Scientist: The target is the Activator of Hsp90 ATPase homologue 1/2-like C-terminal domain-containing protein, from bacteria.

Target sequence: MTPAQTTVASEGGKIVVKRTIPATVDELFDAWLDPESLAQWMRPGTDALSTATVDARVGGTFEVVMHYPDGPKRHHGEYRVIDRNRKLVFTWISDATHHAETLVTVDFHPALSSTEIVLTHERMPDHEAALSHSHGWTAALQLLETLLAR

Starting minibinder: MERLSLEEFLAEVADADDEERVRILHRSRLPDGSYVFFVIRTDEEDGVPTITEYLVLVEDEEEVEELEERFPWDFEL

Folding the sequences together gives this model.
């Protein structure tokens, strides 16, 4: 029995989280822009779904409200690049970024039966925020994998 | 990723230091009333973090309590 490992790199307020998911690049890319999908895989660890809105265009905004035990918390940003099946770039602002505008880049690398996601999150306000977001993105991407396995 | 029983998982993290670096990230309820917990272990060597992931099948409320009493929840975005 071999537990799965996720490689995380951290340097200067930047993290990189990689995950290979046995899903098509079309399914994965769509899941990032569909608010009903986001509500299911971008959520805290409890069973409560998030609430999401998405204006899927460059310059459009998105919002994900995650329901923590101490109340709802807003996560929002603006799309900077939407390059179908190749790349998403968007800003990310939340309590956990101390309301700093951070930047997320999602690169999609399709393979024969899977797709590798490389998520780069930069402009983090400090090292602790960067490391804790590596845990959060690892959790979210695992939920995405589970969602698409259904 | 293969699911571990709670017993198998606890054996995997039996070293005392491992318990300090283990975090529960989320759970999903299955149709039969059991849960699958997503749990990570974080290690650091020369400033390079690595994450080992586990899926833990937790069959009843007694096992949920055992897992949650031993390891903290951690999730932030």

Colleague: All structures and outcomes here are computed predictions, with no experimental check.

Scientist: What do the binder replacements F38K, I51Y and L77V do?

Colleague: Predicted binding is greatly reduced. Originally, the binder's F38 rests on target T138, A139 and Q142, I51 on target V8, and L77 among target residues including M66, W92 and W137. The mutant cannot be placed reliably, so contacts cannot tell us which replacement matters.

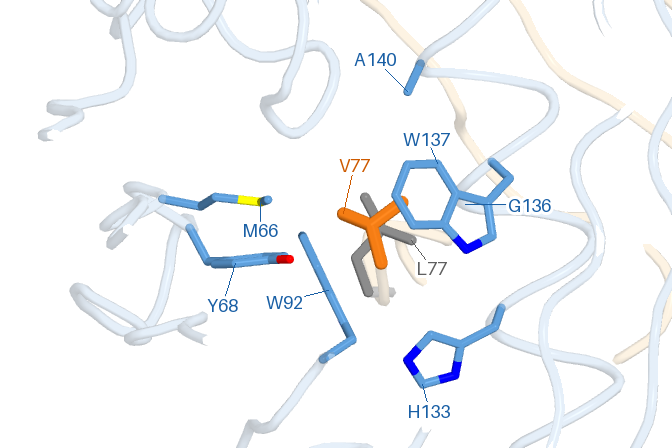
Binder L77V near target M66, W92 and W137, with the old side chain gray, the new one orange and target residues blue. Each close-up shows one of several predicted models, with close polar atoms joined by dashes; a bond that most other predictions lack is treated as absent in the text.

Scientist: And F38V with T50Y?

Colleague: This mutant ranks far lower. Valine keeps target Q142 but loses T138 and A139, and binder H26 loses its hydrogen bond to Q142. Binder position 50 has no steady contact either way, so the smaller side chain at 38 is the likelier cause.

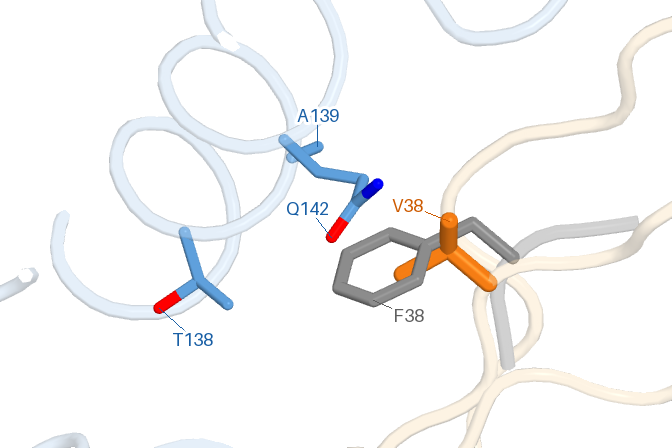
Binder F38V beside target T138, A139 and Q142.

Scientist: What about a larger ring, F38W, together with I51S?

Colleague: That also ranks far lower, with no dependable binding arrangement. Tryptophan might crowd the target helix, and serine offers less nonpolar surface to target V8, but both explanations are conjecture.

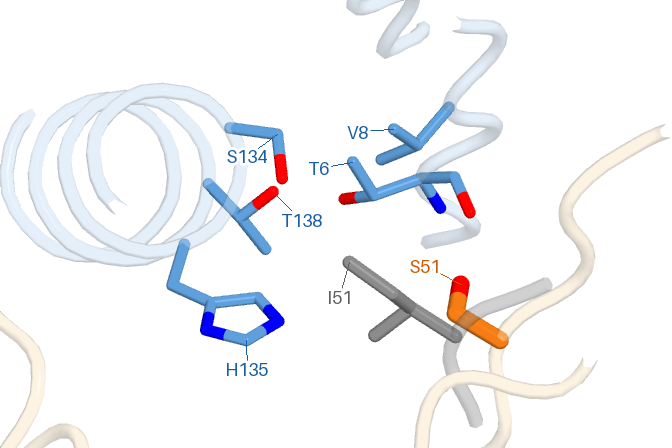
Binder I51S near target T6, V8 and H135.

Scientist: How do I51V and L77P fare?

Colleague: They are predicted to diminish binding sharply. Valine still meets target V8, but proline at the binder's C-terminus loses target W92 and W137, along with backbone hydrogen bonds to W92 and S94. That suggests the tail is the trouble in this mutant.

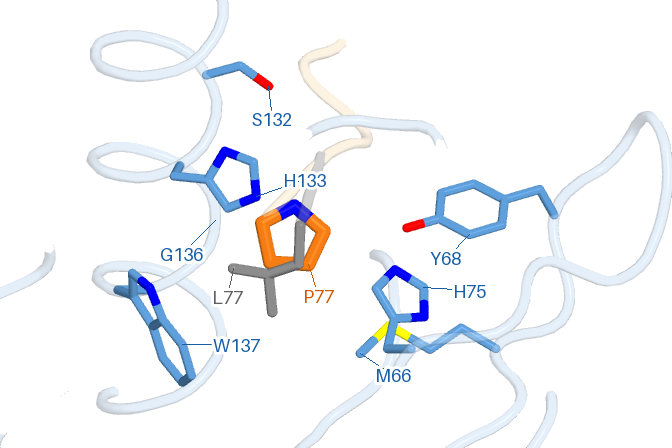
Binder L77P near target M66, H133 and W137.

Scientist: What happens with L25M, H26Y and V48E?

Colleague: Predicted binding is improved, and this becomes the parent sequence. In the binder's first strand, methionine keeps leucine's contacts with target H135 and A139. Tyrosine retains the hydrogen bond to target Q142 and now packs against it instead of A139. Nearby, binder R27 and S28 gain hydrogen bonds to target R43. Binder E48 has no steady contact, so a better-seated first strand may explain the gain.

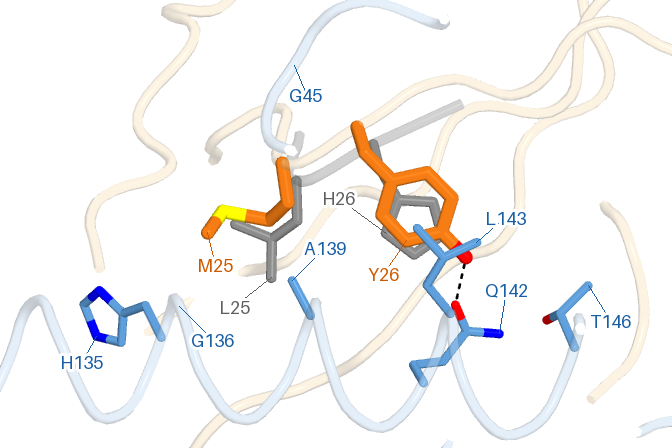
Binder H26Y and L25M against target G45, H135, A139 and Q142.

Scientist: Suppose we add E12W, G47S and W73T.

Colleague: The mutant ranks far below the parent sequence. Binder positions 12 and 47 have no lasting target contact before or after. Threonine loses the tryptophan's packing on target G45, and binder R27 loses its backbone bond to that glycine, so the large ring may help hold this target loop.

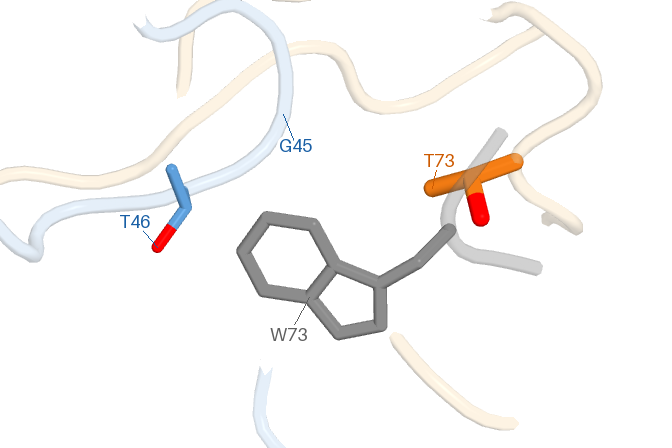
Binder W73T near target G45 and T46.

Scientist: And E2D, R29P and I51E?

Colleague: Predicted binding drops steeply. Binder I51 packs against target H135 in the parent sequence; glutamate hydrogen-bonds to it instead, and binder I40 loses its packing there. Nonpolar cover may suit that histidine better. Binder D2 and P29 only graze the target, though proline could disturb the first strand, where Y26 and S28 lose hydrogen bonds.

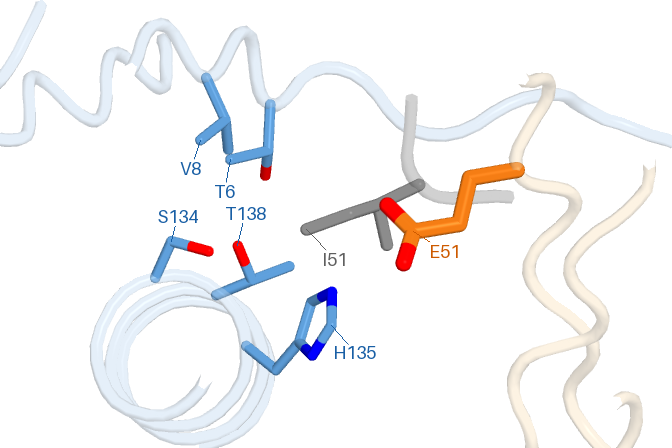
Binder I51E near target V8, H135 and T138.

Scientist: What about L55N with L77V?

Colleague: This pair ranks much lower. Binder position 55 just brushes target Q142 either way. The shorter valine loses target M66, W92 and W137, and binder R27 and S28 lose their bonds to target R43. New polar contacts elsewhere apparently fail to compensate.

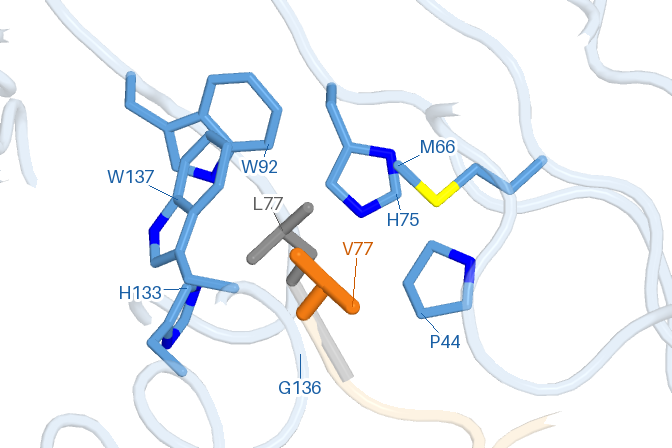
Binder L77V among target P44, M66, W92 and W137.

Scientist: How about R23F and P49I?

Colleague: They are predicted to boost binding, and both enter the parent sequence. Phenylalanine lies against target H135, which arginine scarcely reaches. Isoleucine keeps target L131, adds S10 and forms a backbone hydrogen bond with V8, while binder G47 pairs with target S10. Proline lacks a backbone NH, so replacing it plausibly lets the binder's third strand pair along the target's strand. The two contributions cannot be separated.

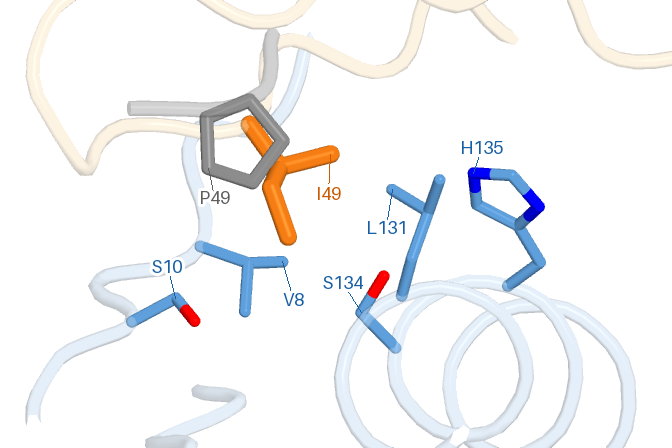
Binder P49I beside target V8, S10 and L131.

Scientist: What do S28T and E76G do?

Colleague: Predicted binding is reduced. Threonine loses serine's hydrogen bond to target R43. Glycine replaces a loosely touching glutamate and gains a backbone bond to target S132, but its neighbours lose bonds to target Y68 and W92. Either site could contribute.

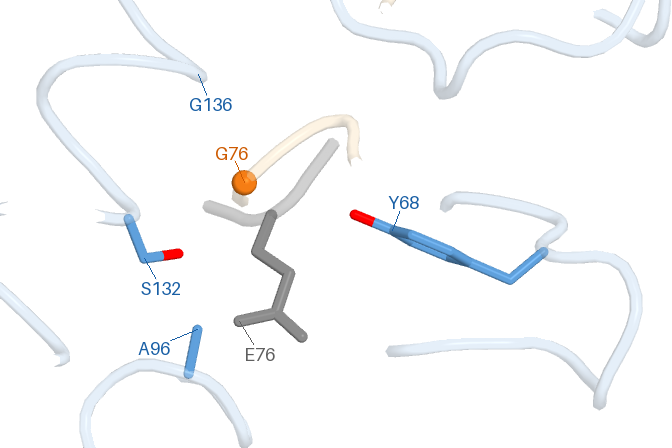
Binder E76G near target Y68, A96 and S132.

Scientist: And S28T with Y26F instead?

Colleague: Predicted binding is essentially unchanged, so the parent sequence stays. The side-chain hydrogen bonds to target R43 and Q142 disappear, but phenylalanine keeps the ring's packing and adds target A139. Those bonds seem dispensable in this combination.

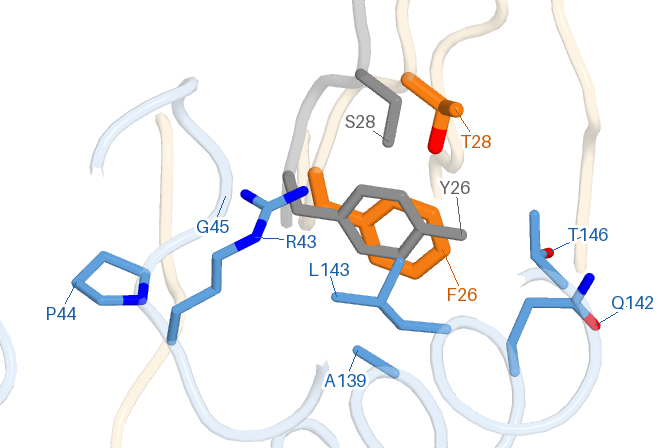
Binder Y26F and S28T near target R43, A139, Q142 and L143.

Scientist: What about T52D, E76Q and L77P?

Colleague: The mutant ranks about level and is not kept. Aspartate preserves threonine's contacts with target P3 and Q5, and glutamine stays peripheral. Proline gives up leucine's packing on target M66, W92 and W137. The contacts do not explain why that is tolerated now; perhaps the added strand pairing lessens reliance on the tail.

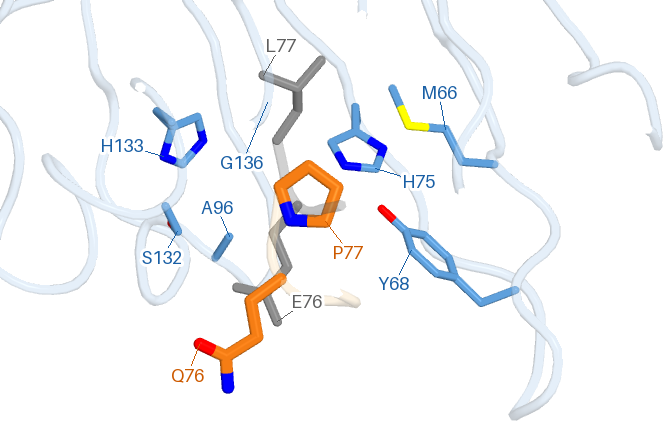
Binder L77P and E76Q near target M66, Y68 and H133.

Scientist: How do M25Q, V39I and F71Y compare?

Colleague: They rank lower. Binder positions 39 and 71 make no consistent target contact in either form. The more polar glutamine keeps target A139 but loses H135, a plausible cause, although effects within the binder remain possible.

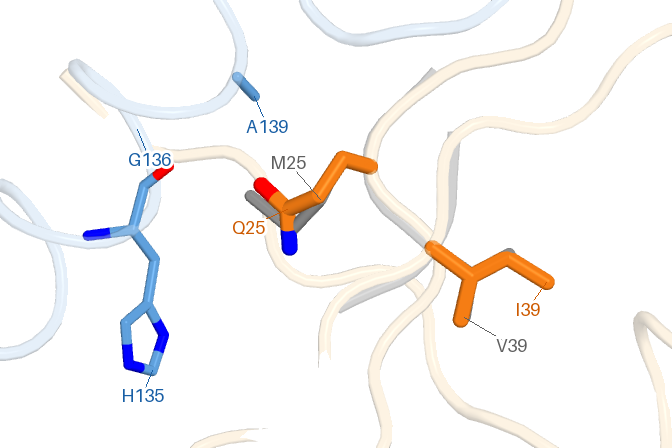
Binder M25Q and V39I, with target H135, G136 and A139.

Scientist: And E2P, D74G and E76G?

Colleague: This mutant ranks higher and becomes the parent sequence. Proline packs against the target's M1, which glutamate only skims. Binder G76 forms a backbone hydrogen bond with target H133, while position 74 remains marginal. The glycines may let the tail settle more easily, and all three replacements remove negative charge. E76G also appears in a lower-ranking mutant, so it cannot take the credit alone.

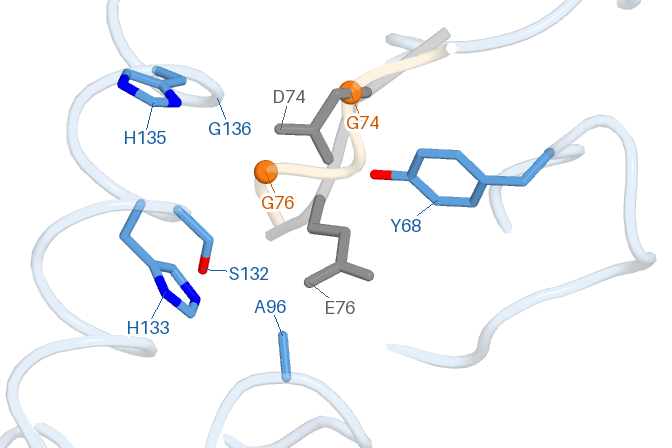
Binder E76G and D74G near target Y68, H133 and H135.

Scientist: What follows from I49T, E53P and W73A?

Colleague: Predicted binding is strongly reduced. Threonine loses the backbone bond to target V8 and the packing on L131. Proline loses the backbone bond to target A4 and the salt bridge to R19. Alanine loses target G45 and P69. Weakened strand pairing and lost loop packing probably both contribute.

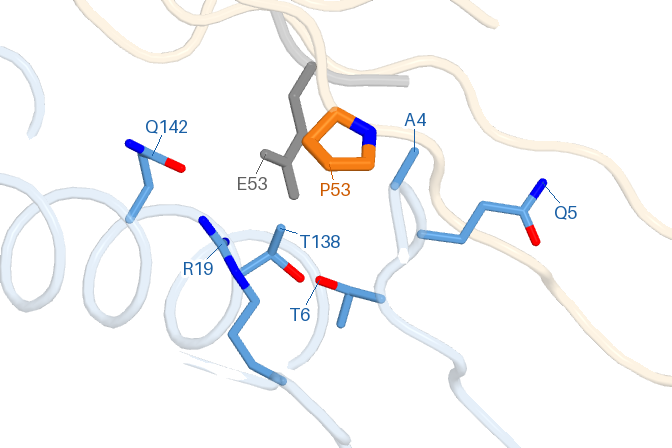
Binder E53P beside target A4, Q5 and R19.

Scientist: What about L4Y, R29K and E44K?

Colleague: The ranking hardly moves, and the parent sequence stays. Tyrosine and the lysine at 29 turn glancing contacts into packing on target M1 and D47, respectively, while binder K44 loses glutamate's hydrogen bond to target H127. These changes may offset each other or simply matter little.

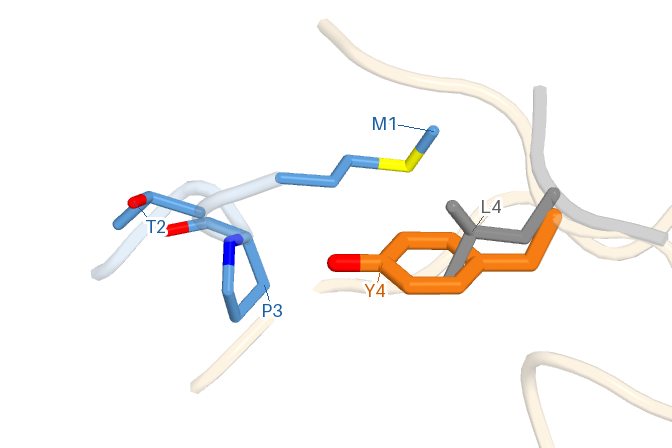
Binder L4Y near target M1, T2 and P3.

Scientist: And I40E with I51Y?

Colleague: They are predicted to diminish binding greatly. Glutamate still packs against target H135 and adds a hydrogen bond. Tyrosine, however, moves to target L131, giving up isoleucine's packing on H135 and T138 and its backbone bond to T6. Binder F23 also loses target H135. The ring may be too bulky here, though the new charge could contribute.

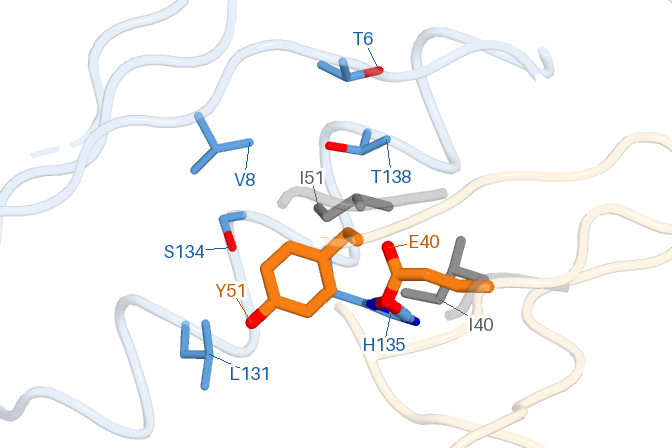
Binder I51Y and I40E near target T6, L131, H135 and T138.

Scientist: Which design ranks best overall?

Colleague: The one carrying E2P, R23F, L25M, H26Y, V48E, P49I, D74G and E76G. It ranks far above the start, with a confidently predicted interface.

Final sequence: MPRLSLEEFLAEVADADDEERVFIMYRSRLPDGSYVFFVIRTDEEDGEITITEYLVLVEDEEEVEELEERFPWGFGL

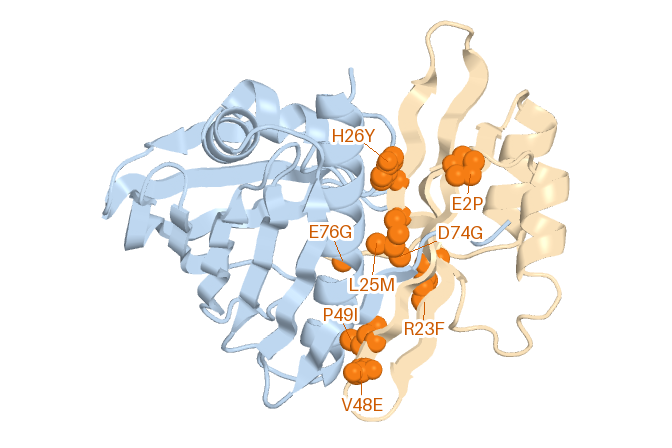
The final complex, with the target pale blue, the binder pale orange and side chains that differ from the start as orange spheres.

Scientist: So what does this target want from a binder?

Colleague: The predictions favor a strand that pairs with target A4, T6, V8 and S10 through the backbone of binder positions 53, 51, 49 and 47. Isoleucine suits 49 and 51, and glutamate at 53 reaches target R19.

They also favor nonpolar cover for the target helix from H135 to L143, supplied by binder F23, M25, F38 and I40 and an aromatic ring at 26. The target loop around G45 is held by the backbone of binder M25 and R27 and by the large ring of W73. In the binder's tail, glycines at 74 and 76 accompany a leucine that reaches target M66, W92 and W137, although one mutant loses that packing without penalty.

Because the replacements come in groups, the warnings are inferences. The predictions argue against proline at binder 49 or 53, polar or bulky residues at 51, glutamine at 25, valine at 77, replacing F38 and shrinking W73. A new hydrogen bond to target H135 appears to be a poor trade for packing against it.